Mutating a minibinder against a bacterial prophage antirepressor

Our target was a bacterial prophage antirepressor, possibly just one domain of it: MITKELTKISIFHGAQIRRIFFGNEWWFSVVDVISFLTDSKKPRDYWHRMKIREKSTSEVQLSTICRQFKLPASDGKNRETDCANTQGLFRIIQAILSPKAEPFKIWLAKVGKERIDEIENPELAIDRAKSLYEKKGYPKEKPIQFYLLKSLLS

The starting minibinder was: QEELSPRERRIFEASDRFGDAIMELLAFFASRGESEGEDEEELEEEAEEMAAEIERLSAEYQQLLAQ

All structures here, and all judgments of whether a mutation helped, hurt or preserved binding, were computed rather than measured.

Trial 1. We began with E40P, in the binder's second helix, where the glutamate had no lasting contact with the target. With the mutation introduced, the predicted verdict for binding was essentially no change. The proline did not engage the target either, which may be why it mattered so little. The starting design remained our baseline, the best design so far.

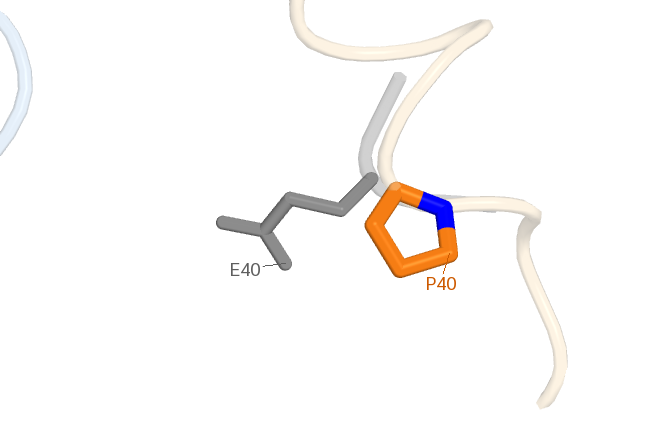
E40P, with no target residue near enough to draw; close-ups show the old side chain in gray, the new one in orange and target residues in blue. Only one of the repeated predictions is pictured each time, with dashes for its possible hydrogen bonds; the discussion ignores those that don't recur across predictions.

Trial 2. Next came F18L, G33P and A52P. F18, in the first helix, had no steady partner, G33 in the loop grazed target P99 and P103, and A52 in the second helix grazed target L132. In the modelling, the trio appeared to compromise binding. The binder could not be placed reliably, leaving no new contacts to inspect. Proline within a helix breaks backbone hydrogen bonding, so A52P was a suspect, though it was never tested alone.

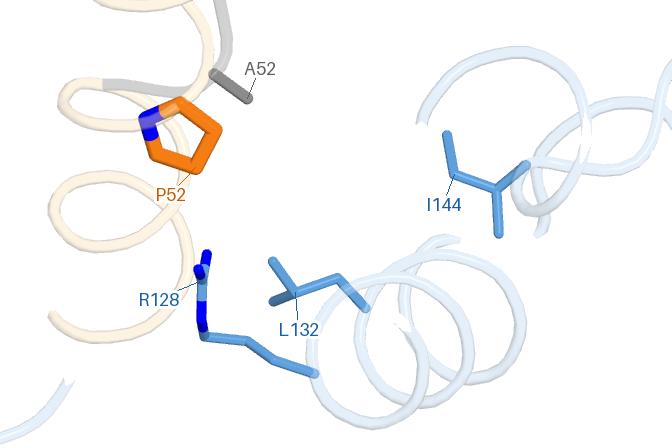
A52P, with target R128, L132 and I144.

Trial 3. M23F, A27G and F29G all fell in the first helix. M23 had rested on target F12, I17 and F28, A27 on target F12, H13 and F36, and F29 on target P103, F104 and W107. Following these mutations, the binder was predicted to bind more weakly, and its position became uncertain. Losing a ring and putting two flexible glycines into a helix could both have been costly, but the effects could not be separated.

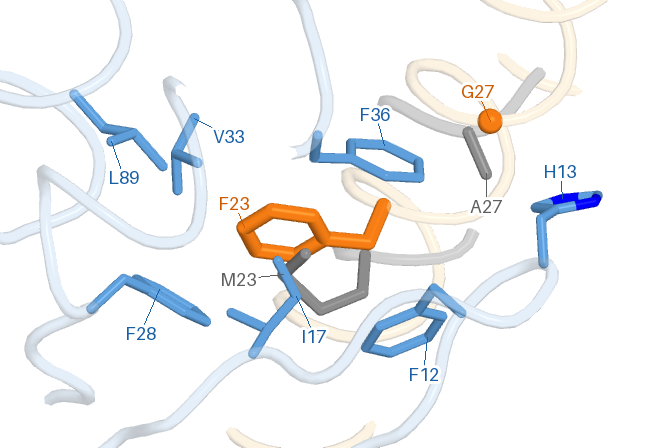
M23F and A27G, with target F12, H13, I17, F28, V33, F36 and L89.

Trial 4. Q1N shortened the binder's first residue, which had only brushed target K4. When it was applied, binding was expected to persist about unchanged. The asparagine found no regular partner, and this loose end probably contributed little either way. We still had our original baseline.

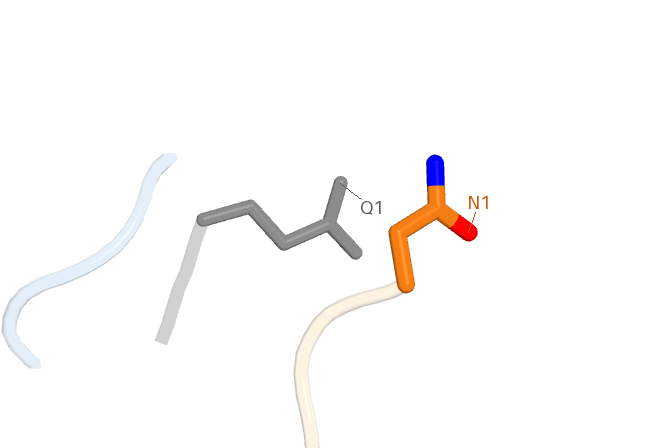
Q1N, with the old binder laid onto the new pose and no target residue near enough to draw.

Trial 5. A51T changed a second-helix alanine that just reached target W107. With this applied to the binder, computed binding went up. The threonine both packed against W107 and hydrogen-bonded to it, while binder A47 lost its contact with that ring. Threonine offers a methyl group and a hydroxyl, a likely match for tryptophan's nonpolar face and ring NH. A51T entered the baseline.

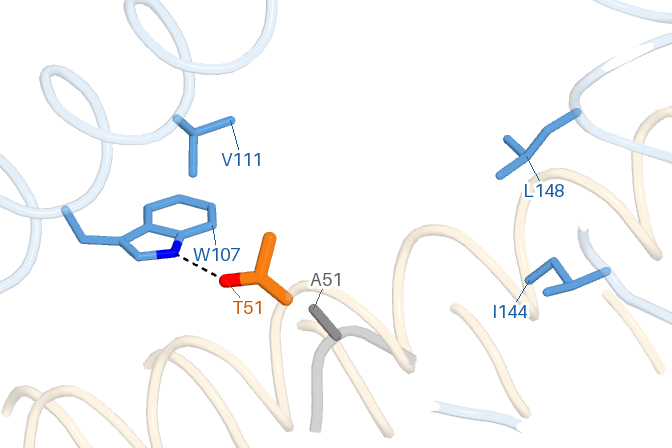
A51T, with target W107, V111, I144 and L148.

Trial 6. Now consider F18Y, E49G and L65E. In the baseline, F18 leaned on target T86, while in the second helix E49 had no steady contact and L65 lay against target N24. The predicted outcome was a loss of affinity. Y18 kept the T86 contact and G49 engaged nothing, but E65 only skimmed target G23 and N24, and binder E55 lost its salt bridge to target R128. Poorer packing or a helix loosened by glycine might have been responsible. None was kept.

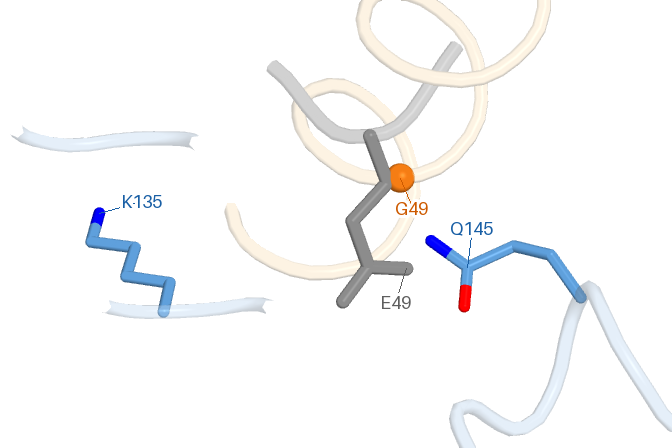
E49G, with target K135 and Q145.

Trial 7. D16S replaced a first-helix aspartate that formed salt bridges with target K8 and R19, made a backbone hydrogen bond with R19 and packed against target W26. With serine introduced, the computed verdict was improvement. S16 gave up those contacts and hydrogen-bonded to W26, as binder S15 stopped doing so. Farther away, binder E45 gained packing and a salt bridge with target K136. Perhaps a small hydroxyl suited W26 better than a charge, which is costly to strip of water. D16S joined the baseline.

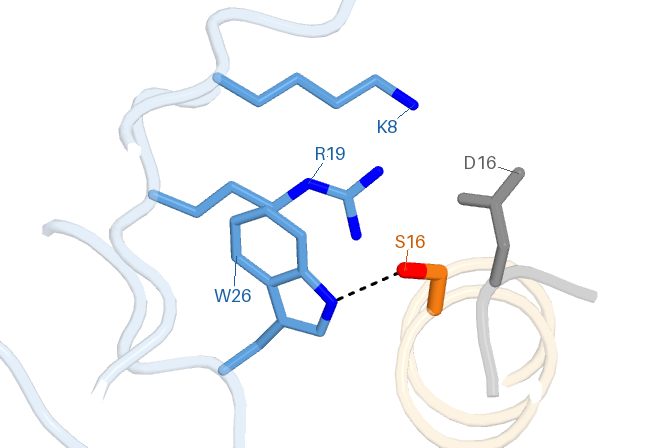
D16S, with target K8, R19 and W26.

Trial 8. F12I, E24D and E48F spanned both helices. Binder F12 had sat against target L6, F21 and W26. E24 had packed against the target's own F12 and hydrogen-bonded to its H13, and E48 had paired with target K110. By the calculation, the set appeared to impair binding, and it was dropped. I12 reached target I2 but lost W26, the shorter D24 scarcely reached its partners, and F48 traded the salt bridge for packing against target R128 and L132. Any of these losses could have outweighed the gains.

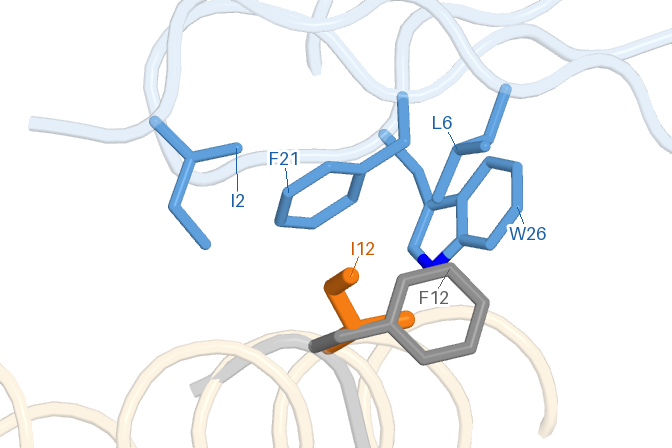
F12I, with target I2, L6, F21 and W26.

Trial 9. T51A restored alanine where threonine had been packing against and hydrogen-bonding to target W107. Following this reversal, the modelled binder bound more weakly. Alanine still touched the ring but could not make the hydrogen bond, and binder E45 and E49 lost salt bridges to target K136. That supported the idea that the hydroxyl mattered, and T51 stayed.

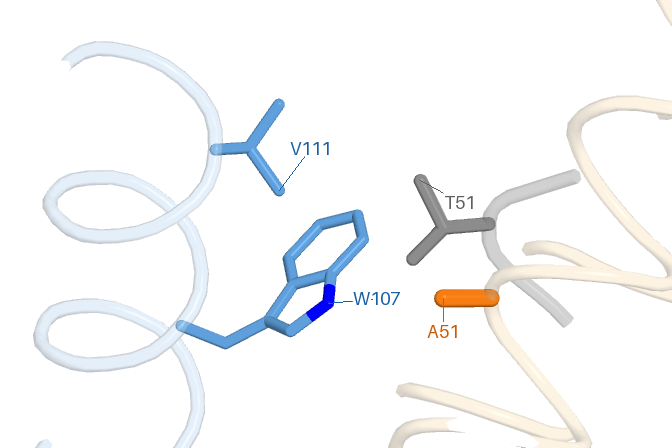
T51A, with target W107 and V111.

Trial 10. E8L altered a glutamate early in the first helix that lay against target I2. When it was applied, the hold on the target was expected to weaken. Leucine left I2 and only grazed target N24, while contacts elsewhere shifted in both directions. A greasier side chain apparently offered little without a surface to settle on, and the baseline kept E8.

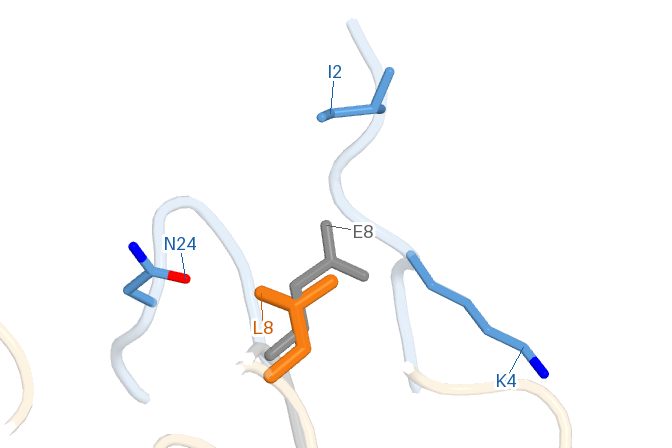
E8L, with target I2, K4 and N24.

Trial 11. Then came F12Y, M23F and E45I. Binder F12 touched target L6, F21 and W26, M23 touched target F12 and F28, and E45 had its packing and salt bridge with target K136. With all three applied, predicted binding went up. Y12 kept the same partners, F23 added target I17, V33 and L89, and I45 lay along target K135 and K136. Fuller occupation of a hydrophobic pocket by F23 was a plausible reason, although no variant isolated it. All three were carried forward, including M23F, which had been part of a losing set in trial 3.

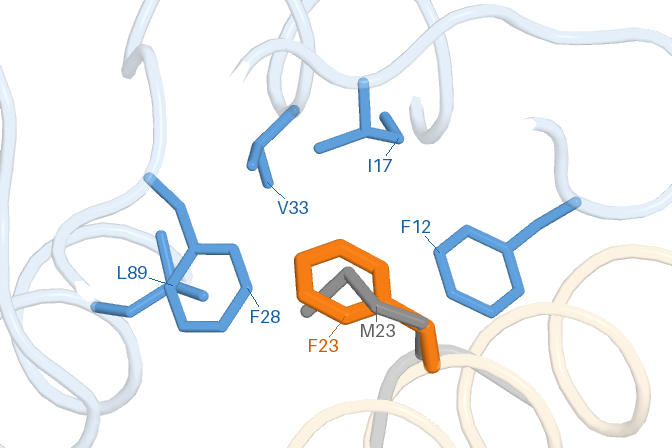
M23F, with target F12, I17, F28, V33 and L89.

Trial 12. S16T, A27G and F29Y took us back along the first helix. S16 hydrogen-bonded to target W26, A27 rested on target H13 and F36, and F29 covered target P103, F104 and W107. For this set, the predicted outcome was a gain of affinity. T16 kept the hydrogen bond, Y29 kept all three partners, and G27 barely reached its two, so the contacts did not explain the gain. It did show that glycine at 27 could be tolerated, hinting that removing the ring at 29 had hurt in trial 3. This became the baseline.

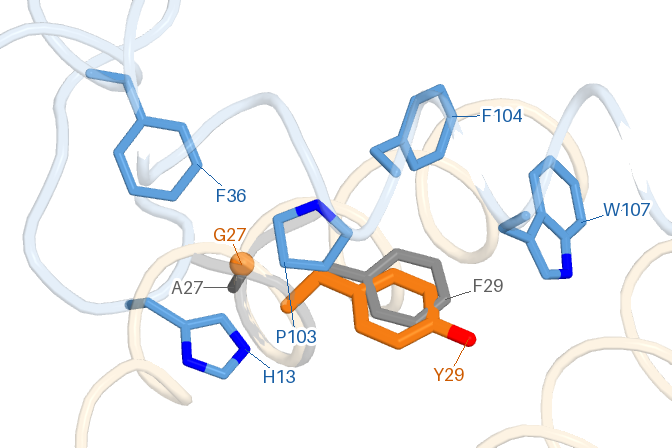
F29Y and A27G, with target H13, F36, P103, F104 and W107.

Trial 13. S31E, in the first helix, came with E40P and E48R. Neither S31 nor E40 had a steady partner, whereas E48 packed against target L132 and paired with target K135. With these introduced, the predicted verdict was no real change. E31 gained packing and a hydrogen bond with target H13, and P40 stayed unengaged. R48 formed a salt bridge with target E114 but sat near the target's positive K110 and R128. Gains and penalties may have cancelled, and the baseline stood.

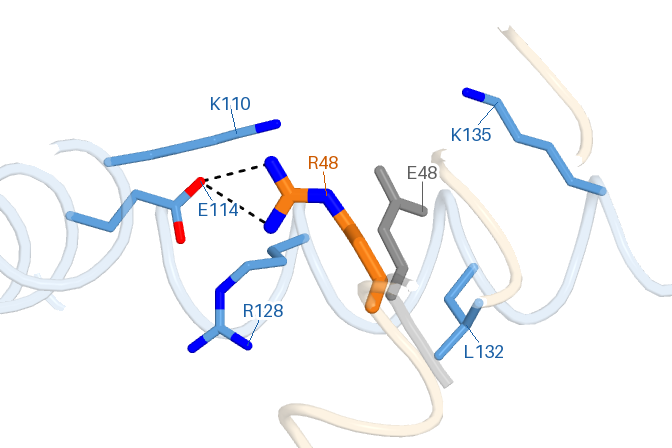
E48R, with target K110, E114, R128, L132 and K135.

Trial 14. Here the mutations were E2K, S15V and F28Q. E2, in the opening loop, made a backbone hydrogen bond with target K4. In the first helix, S15 lightly touched target F21, N24, E25 and W26, and binder F28 brushed target H13. In the prediction, the combination appeared to compromise binding severely and was discarded. K2 lost the hydrogen bond, V15 pressed against target F21 and E25, Q28 stayed marginal, and binder Y61 lost its bond to the backbone of target N24. Crowding by valine or repulsion between lysines might have contributed.

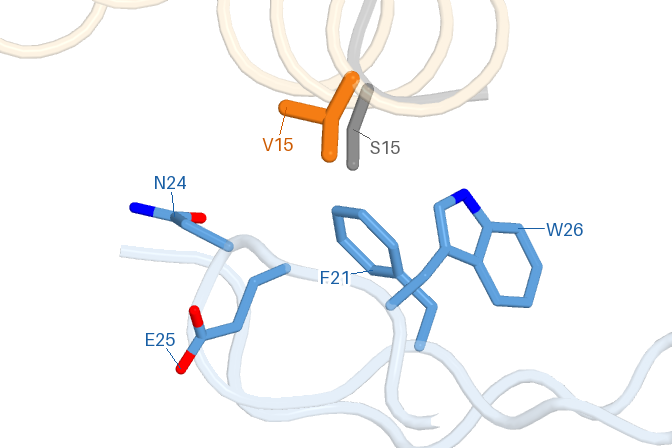
S15V, with target F21, N24, E25 and W26.

Trial 15. E2L changed only the glutamate with that backbone hydrogen bond to target K4. Following this mutation, the binder was predicted to bind about as strongly as before. Leucine exchanged the bond for packing against K4, suggesting that losing this bond alone did not account for the previous trial's large drop. E2L was not adopted.

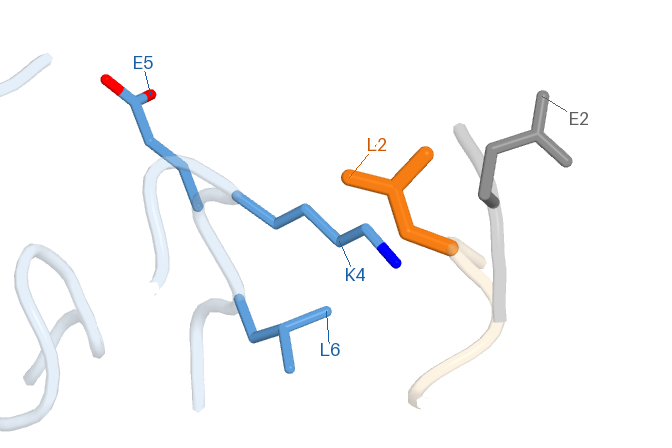
E2L, with the old binder laid onto the new pose, and target K4, E5 and L6.

Trial 16. D20P replaced an aspartate in the middle of the first helix that packed against target F12 and formed a salt bridge with target R19. When it was applied, binding was expected to weaken sharply. Proline still touched F12, but the salt bridge was gone. That loss, strain in the main binding helix, or both probably lay behind the result.

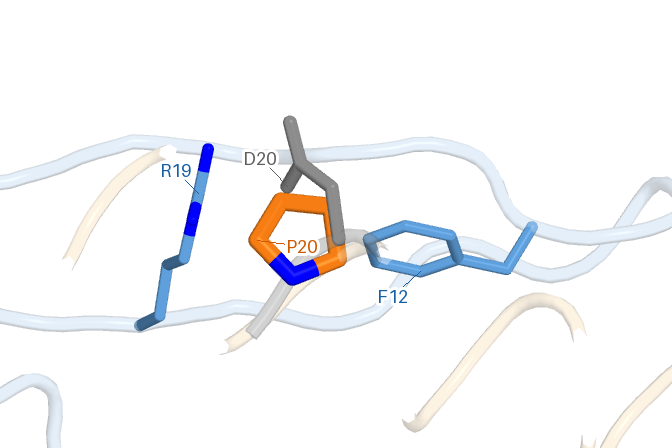
D20P, with target F12 and R19.

The best design was therefore the one from trial 12, predicted to bind far better than the start. It carried F12Y, D16T, M23F, A27G, F29Y, E45I and A51T: QEELSPRERRIYEASTRFGDAIFELLGFYASRGESEGEDEEELEIEAEEMTAEIERLSAEYQQLLAQ

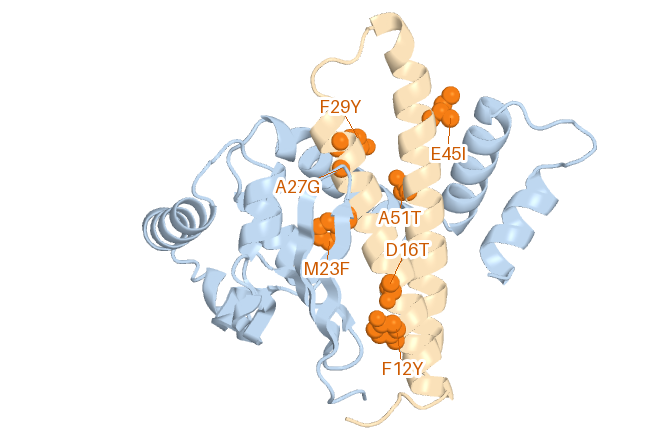
The final complex, with the target pale blue, the binder pale orange and side chains that differ from the start as orange spheres.

So what did this target want from a binder? Along the first helix, the predictions favored three aromatic side chains: at 12 against target L6, F21 and W26, at 23 in the pocket of target F12, I17, F28, V33 and L89, and at 29 against target P103, F104 and W107. Those positions were only ever changed in groups. Binder I22, L25 and L26 completed the hydrophobic face.

The cleanest evidence favored small hydroxyl-bearing residues beside the target's tryptophans: threonine at binder position 51 for W107, and serine at 16 for W26, where threonine kept the same bond. Around this core, the best model paired binder D20 with target R19 and binder E24 with target H13. The second helix's E44, E48, E49 and E55 met target K110, K135, K136 and R128, respectively.

The predictions disfavored proline at binder position 20, leucine at 8 and alanine at 51. Less directly, they warned against proline at 52, removing the rings at 12 or 29, and added bulk at 15.